Side-chain replacements in a minibinder against a DUF2147 protein

The target was a DUF2147 domain-containing protein from Chryseobacterium.

Target sequence: MIGTWKGKYKYNMNQNSEFNNKEVEFILEIKEFDGEKFIGTVQDIDENYGTKGLGTIEGKLSGNHIEFVKQMPIKTMLLKNNRKKIEDEKKKHNPILYSGVLNSSNSCLGNWKIKGGISFIQKLLYISFGTKGTWEMIKT

Starting binder sequence: SEEDKAKIKELVRRLKEKPDDKKKIFEEFDVDDFDEDEPKPITAAEVVKKLEDFLNGKGSNVFVIEF

The two are predicted to dock like this:
């Protein structure tokens, strides 16, 4: 598990969304692995459709099943009706839940999701119903 | 979705019952208050009002996609 992984993720959204089927490349570094639990870092390469900053990952491997939480440092939201990207460096991004399978010692794939949530910004109400997609990565 | 609306209704119920517990309730329901450090943060009563307006199809709400 320890080492550098290169991967990509895709958004599974409404066909009318600009983000539907867009791929974002990422580099994931697993720095510690005890045989079950692992921790490391992650960085999205394409910040137009991805998120900024160096994130952390924390997860577990149970047989061939892999799960991890991706925590990016900057809260990033897209306002649906005007397509404005909001980035707030004072708030951490919602946790992104990755789950999947280890196909071989150097290959993983699966699904990811972000829970929906409620935010208040300048006392205005913002509601998210969640976002999901697919991912894969290969150890380099 | 109906599950999302049910979660919002429960959030409203909790805030009405124990408004002094707003911060604890926000943490339990994963509500982000971007203005919590401002001199006049949003109150539990203001939150309830905005959420009830949303549930009743009133007010100007902005839907977002998080990624």
């Amino acid at each position: 598990m320890i080492g550098t992984w290169k991967g990509k993720y895709k958004y599974n959204m409404n066909q009318n969304s600009e983000f539907n089927n867009k791929e974002v490349e990422f580099i994931l570094e697993i720095k510690e692995f005890d045989g079950e639990k692992f921790i490391g870092t992650v960085q999205d390469i394409d910040e137009n459709y991805g998120t900024k900053g160096l994130g952390t990952i924390e997860g577990k491997l149970s047989g061939n099943h892999i799960e991890f939480v991706k925590q990016m440092p900057i809260k990033t939201m897209l306002l649906k009706n005007n397509r404005k990207k909001i980035e707030d460096e004072k708030k951490k991004h919602n946790p992104i839940l990755y789950s999947g399978v280890l196909n071989s010692s150097n290959s993983c794939l699966g699904n990811w999701k972000i829970k929906g949530g409620i935010s208040f910004i300048q006392k205005l109400l913002y509601i998210s119903f969640g976002t999901k997609g697919t991912w894969e990565m290969i150890k380099t | 979705s109906e599950e999302d609306k049910a979660k919002i209704k429960e959030l409203v119920r909790r805030l009405k019952e124990k408004p002094d517990d707003k911060k604890k309730i926000f943490e339990e329901f994963d509500v982000d208050d971007f203005d919590e450090d401002e001199p006049k943060p949003i109150t539990a009563a203001e939150v309830v009002k905005k959420l009830e307006d949303f549930l009743n199809g009133k007010g100007s709400n902005v839907f977002v996609i998080e990624f």

All structures and outcomes described here were computed, and none has been verified by measurement.

1. The replacement p.Phe54Leu weakened predicted affinity relative to the starting design, which served as the template. In the binder's third helix, Phe54 had rested against target Ile127. The variant could not be placed reliably on the target, so its contacts were unknown, though the smaller leucine may have filled this hydrophobic site less well. Phe54 was kept.

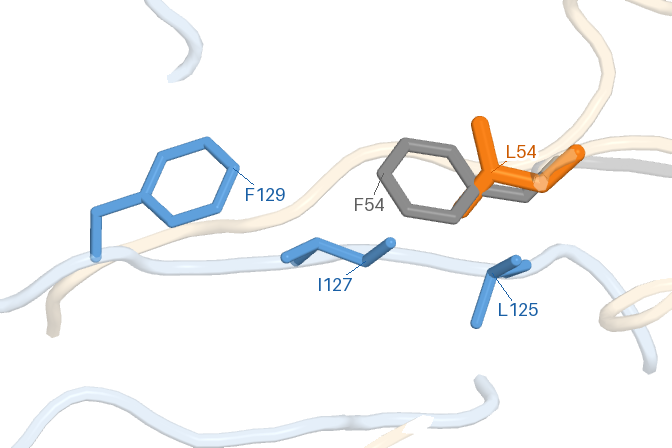
The p.Phe54Leu variant laid onto the template's pose, with the old side chain gray, the new one orange, and target Leu125, Ile127 and Phe129 blue. These views use one predicted model apiece and draw its polar contacts as dashes; the text goes by what most predictions agree on, which may be fewer bonds.

2. For the variant with p.Phe26Trp and p.Asn61Tyr, the interface was predicted to bind worse. Phe26, in the binder's second helix, had only grazed target Phe120, and loop residue Asn61 had only grazed target Leu125. Enlarging both left no dependable model of the complex, so neither could be singled out. The template stayed as it was.

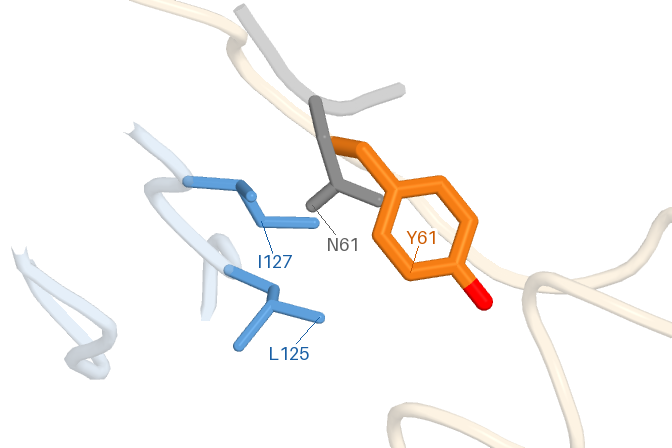
The p.Asn61Tyr replacement beside target Leu125 and Ile127.

3. In the p.Phe34Tyr variant, the modelled interaction was essentially preserved. The ring, on a binder loop, still lay against target Lys75, Met77, Asp88 and Ser119 through Ile121, and its backbone hydrogen bond to target Phe120 persisted. Target Lys91 lost both its contact with the ring and its salt bridge to binder Glu36. The site apparently tolerated a hydroxyl without rewarding it, and Phe34 was retained.

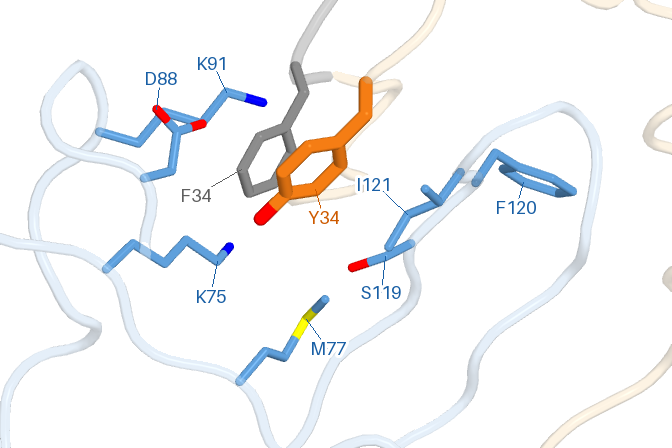
The p.Phe34Tyr replacement among target Lys75, Met77, Asp88, Lys91 and Phe120.

4. Comparing p.Val47Met plus p.Phe67Ile with the template gave a tie in predicted binding. Met47, in the third helix, touched target Phe120 as valine had. At the binder's C-terminus, Ile67 kept contact with target Tyr11, Phe19 and Leu78, lost Gly50, Thr51 and Lys85, and gained a backbone hydrogen bond to target Thr76. Gains and losses may have balanced. Neither replacement was carried forward.

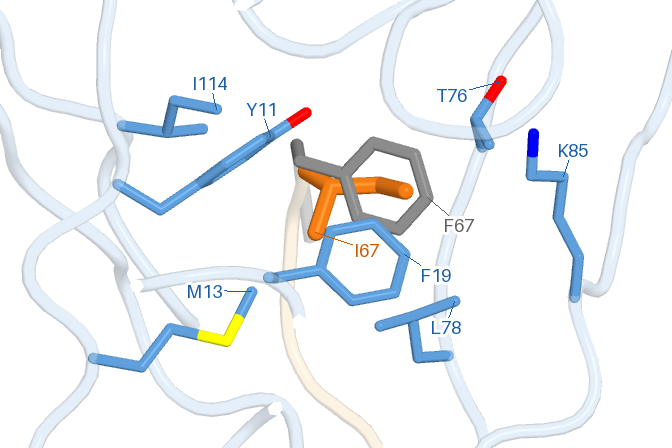
The p.Phe67Ile replacement near target Tyr11, Phe19, Thr76 and Leu78.

5. Together, p.Lys50Arg and p.Asn61Asp left predicted affinity about as it was. Arg50, in the third helix, kept the hydrogen bond to the backbone of target Lys123 and reached target Leu125, whose backbone also paired with that of binder Asp61. The binder shifted, so that its Asp4 gained a salt bridge to target Lys80 while its Asp32 lost one to target Lys75. This looked like an even exchange, and the template stood.

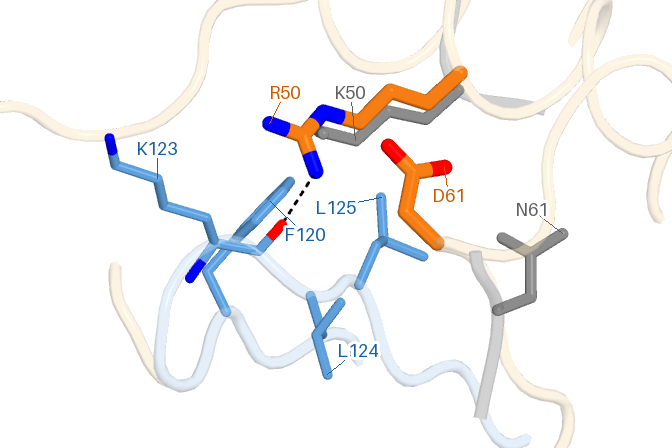
The p.Lys50Arg and p.Asn61Asp replacements, with the old binder laid onto the new pose, near target Phe120, Lys123, Leu124 and Leu125.

6. With p.Glu66Tyr and p.Phe67Tyr, the interface was computed to bind better. Glu66, on the binder's strand, had formed a salt bridge with target Lys75. Tyr66 gave this up but spread onto target Ile114, Gly116 and Gly117, while Tyr67 stayed against target Tyr11 and Phe19. Glycines leave backbone exposed for a flat ring to cover, which may explain the gain, although the replacements were not separated. This variant became the template.

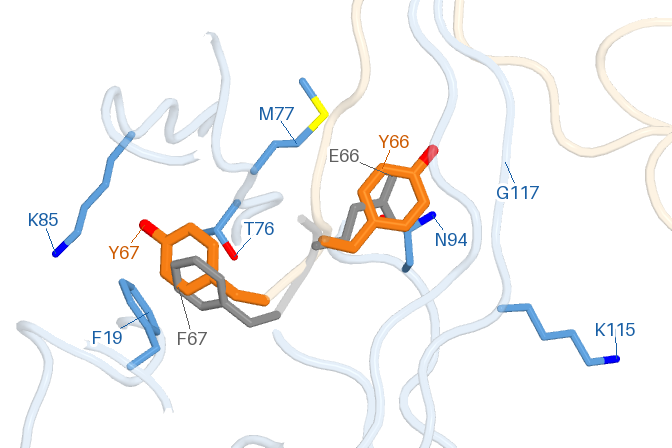
The p.Glu66Tyr and p.Phe67Tyr replacements with target Phe19, Thr76, Met77, Asn94 and Gly117.

7. In the variant with p.Val62Asn and p.Tyr67Leu, the predicted interaction was greatly strengthened. Asn62 preserved the binder strand's pairing with target Ile127 and added a hydrogen bond to the backbone of target Leu125. Leu67 lay against target Tyr11 and Phe19 and bonded backbone to backbone with target Thr76. Elsewhere, binder Lys50 reached target Leu125, and binder Phe63 leaned on target Lys80. Either replacement, or both, may have seated the strand better, and both entered the template.

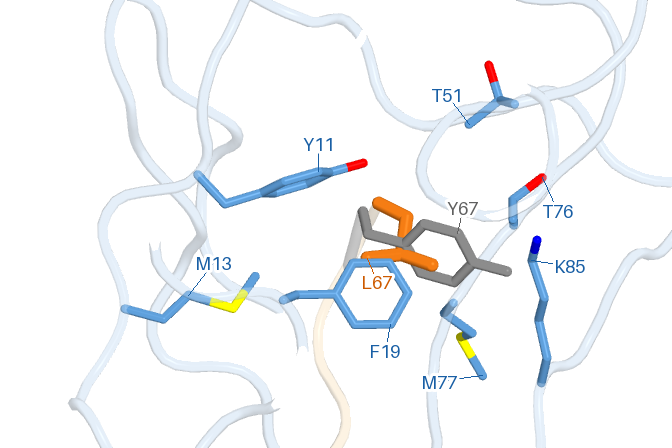
The p.Tyr67Leu replacement among target Tyr11, Phe19, Thr76 and Met77.

8. The pair p.Asp33Ala and p.Phe63Tyr sharply weakened predicted affinity. The backbone of loop residue Ala33 bonded to target Lys91, and strand residue Tyr63 kept phenylalanine's contacts with target Lys80, Ile127 and Phe129. Binder Asp35 lost its hold on target Ile121 and Gln122, but other contacts formed, so the contacts did not readily explain so large a loss. An altered loop or a poorly accommodated hydroxyl was possible. Neither replacement was kept.

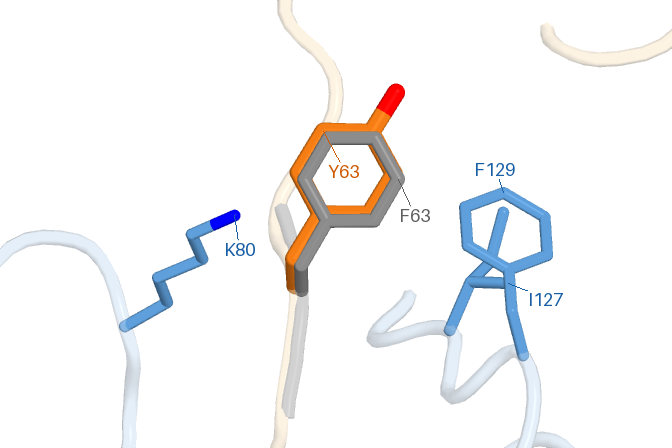
The p.Phe63Tyr replacement beside target Lys80, Ile127 and Phe129.

9. For the variant with p.Lys9Glu and p.Tyr66Phe, the modelled interface bound worse. Position 9, in the binder's first helix, made no lasting contact with the target in either form, and Phe66 touched the same target residues as tyrosine. Binder Lys50 and Leu51 lost contact with target Leu125 and Phe120, respectively. Whether the charge reversal or the missing hydroxyl was responsible remained unclear, and the template was retained.

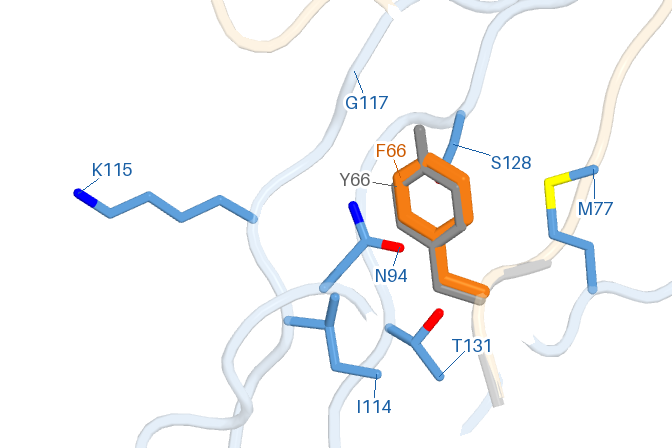
The p.Tyr66Phe replacement near target Met77, Asn94, Ile114 and Ser128.

10. In the p.Asp4Met variant, the computed interaction was strengthened. In the template, Asp4 of the first helix had no stable partner on the target. Methionine reached target Gly116, Gly117 and Ile118, and binder Ile8 also settled against that isoleucine. A flexible, nonpolar side chain probably suited this uncharged patch better than a short carboxylate. Made alone, the replacement could be credited with the gain, and it joined the template.

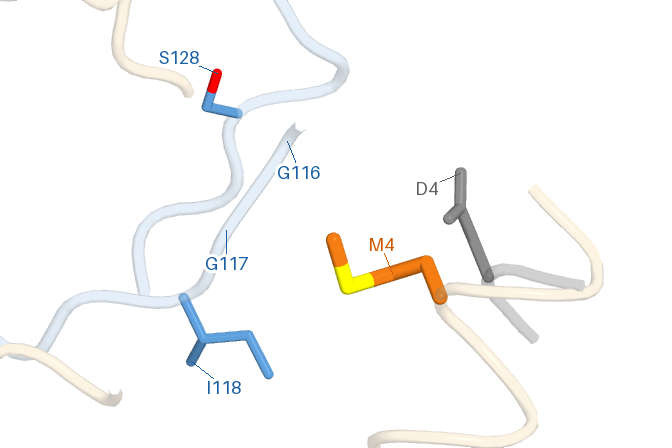
The p.Asp4Met replacement with target Gly116, Gly117, Ile118 and Ser128.

11. When p.Asp33Trp plus p.Asn62Trp was set against the template, predicted binding favored the template. Trp33 bonded through its backbone to target Lys91, while Trp62 stayed against target Tyr126 and added backbone pairing with target Leu125. Binder Asp35 again let go of target Gln122, as it had with Ala33. This suggested that Asp33 helped shape the binder's loop despite scant contact with the target, though Trp62 could also have been costly. Both replacements were dropped.

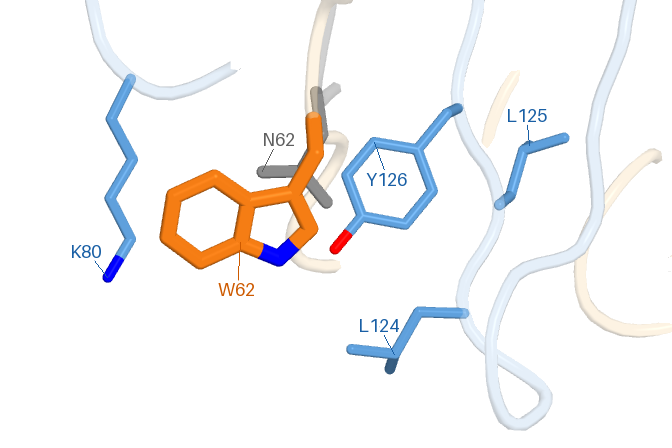
The p.Asn62Trp replacement near target Lys80, Leu124, Leu125 and Tyr126.

12. Combining p.Phe34Tyr with p.Val47Phe weakened predicted affinity. Phe47 still touched target Phe120, but binder Ile42 no longer did, and target Lys123 lost its bonds to binder Lys40 and Glu46. Tyr34 kept most of its neighbors and had been neutral alone on an earlier template, so position 47 was the likelier cause. A rigid ring may have crowded a site that had accepted flexible methionine. The template was unchanged.

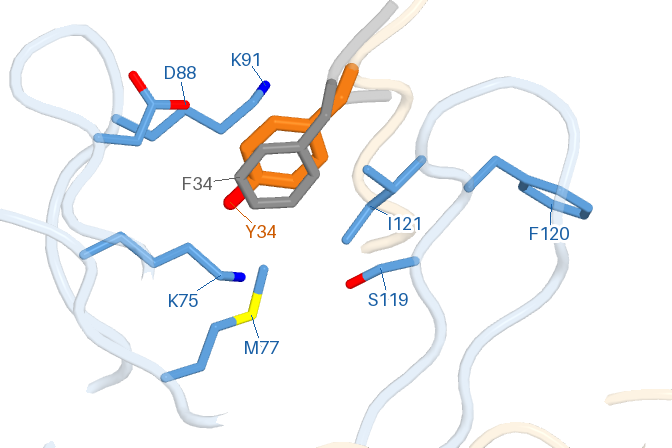
The p.Phe34Tyr replacement with target Met77, Asp88, Lys91, Phe120 and Ile121.

13. With p.Val64Thr and p.Tyr66Leu, the interface was predicted to bind far worse. On the binder's strand, Thr64 formed a hydrogen bond to target Ser128, and both new residues paired with the backbone of target Phe129. However, Leu66 no longer reached target Gly117, and binder Ile65 lost target Met13. The added bonds apparently did not repay the loss of the ring, the greater polarity beside target Met77 and Tyr126, or both. The variant was set aside.

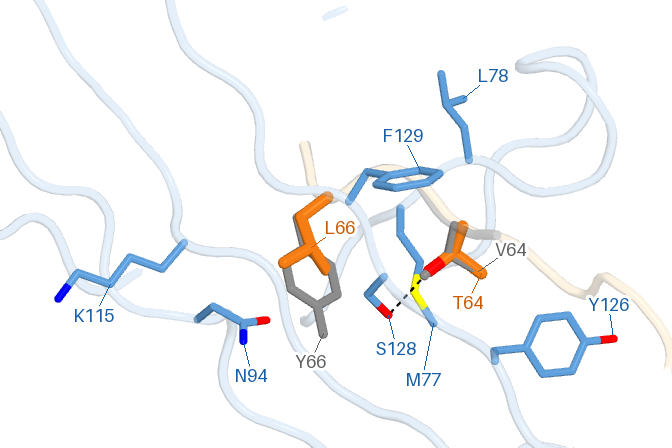
The p.Val64Thr and p.Tyr66Leu replacements among target Met77, Asn94, Tyr126, Ser128 and Phe129.

14. In the variant with p.Lys50Phe and p.Tyr66Leu, the modelled interaction was weakened. Phe50 extended onto target Lys123, Leu124 and Leu125, but its helix neighbors Leu51 and Phe54 lost contact with target Phe120 and Leu125, respectively. Leu66 fell short of target Gly116 and Gly117. Another loss involving Leu66 pointed to the value of tyrosine there, although leucine was never tested alone. The template stood.

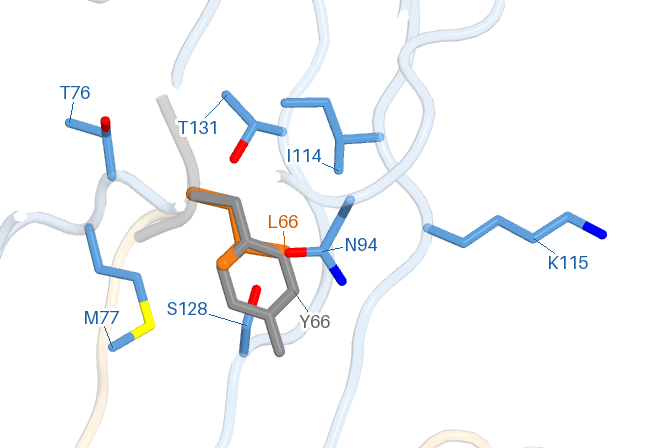
The p.Tyr66Leu replacement beside target Met77, Asn94, Ile114 and Ser128.

15. Comparing p.Asp32Gln plus p.Tyr66Asn with the template gave the template a large advantage in predicted binding. In the binder's loop, neutral Gln32 kept the backbone bonds to target Ile118 and Phe120 but lost the salt bridge to target Lys75. Asn66 hydrogen-bonded to target Ser128, yet of the surface tyrosine had covered it rested only on target Ile114. Lost charge pairing and lost coverage could both have contributed, and neither replacement was adopted.

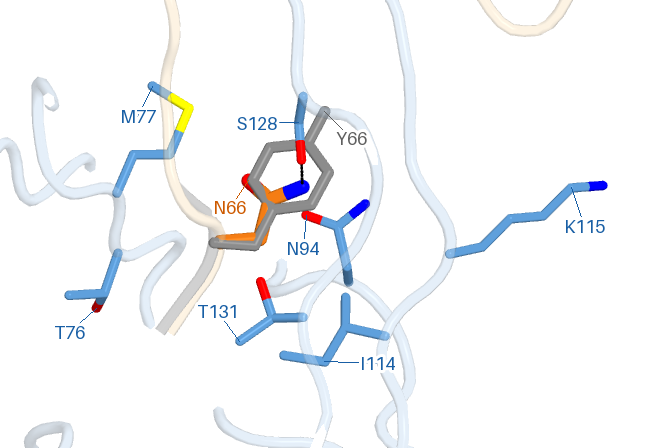
The p.Tyr66Asn replacement near target Met77, Ile114, Ser128 and Thr131.

16. The replacement p.Lys40Glu left predicted affinity essentially unchanged. Lys40, in a binder loop, had bonded to target Lys123 through its backbone, whereas Glu40 merely brushed that residue and formed no salt bridge. Neither the bond nor the charge at this position seemed to matter much. Lys40 remained in the template.

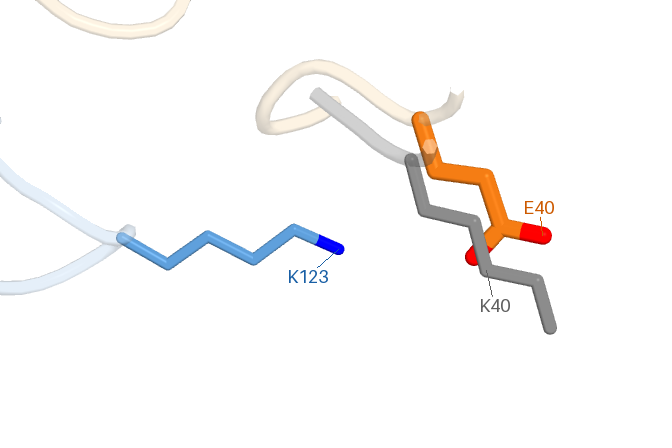
The p.Lys40Glu replacement beside target Lys123.

17. For the variant with p.Asp35Glu and p.Phe63Leu, the interface was computed to bind far worse. Binder Asp35 had hydrogen-bonded to the backbone of target Gln122 and Lys123, and binder Phe63 had lain against target Ile127 and Phe129. No trustworthy arrangement of the complex emerged, so any explanation was tentative: glutamate may have been too long for those bonds, or leucine too small to replace the ring. The template was kept.

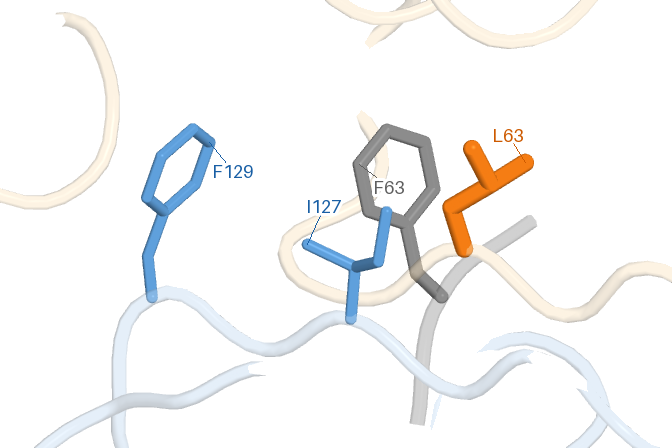
The p.Phe63Leu replacement with target Ile127 and Phe129.

The best design overall was variant 10, which carried p.Asp4Met, p.Val62Asn, p.Glu66Tyr and p.Phe67Leu and was predicted to bind far better than the starting design.

Final binder sequence: SEEMKAKIKELVRRLKEKPDDKKKIFEEFDVDDFDEDEPKPITAAEVVKKLEDFLNGKGSNNFVIYL

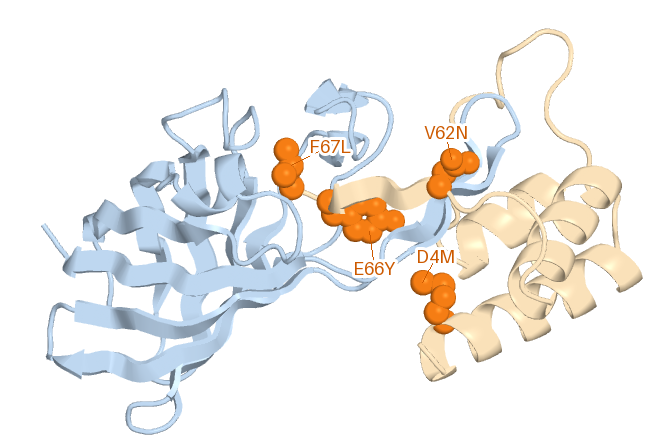
The whole final complex, with the target pale blue, the binder pale orange, and side chains that differ from the start as orange spheres.

The predictions favored a binder whose C-terminal segment paired with the target backbone at Thr76, Leu78 and Ile127. Along that segment, the preferred combination was a small polar Asn62, nonpolar Phe63 and Val64, Tyr66 covering target Ile114, Gly116 and Gly117, and an aliphatic Leu67 against target Tyr11 and Phe19. In the binder's loop, they favored an acidic Asp32 facing target Lys75, an aromatic ring at position 34, and a short Asp35 bonding to the target backbone. From the helices, nonpolar Met4, Val47, Leu51 and Phe54 together covered target Ile118, Phe120, Leu125 and Ile127.

The predictions disfavored leucine at binder position 54, as well as variants that replaced Asp33, Phe63 or Tyr66, removed the charge at 32, lengthened Asp35, or put phenylalanine at 47 or 50. Most of these preferences were inferred from paired replacements, with only the gain from Met4 and the loss from Leu54 isolated. Extra hydrogen bonds were no assurance of better predicted binding, particularly where nonpolar coverage was given up.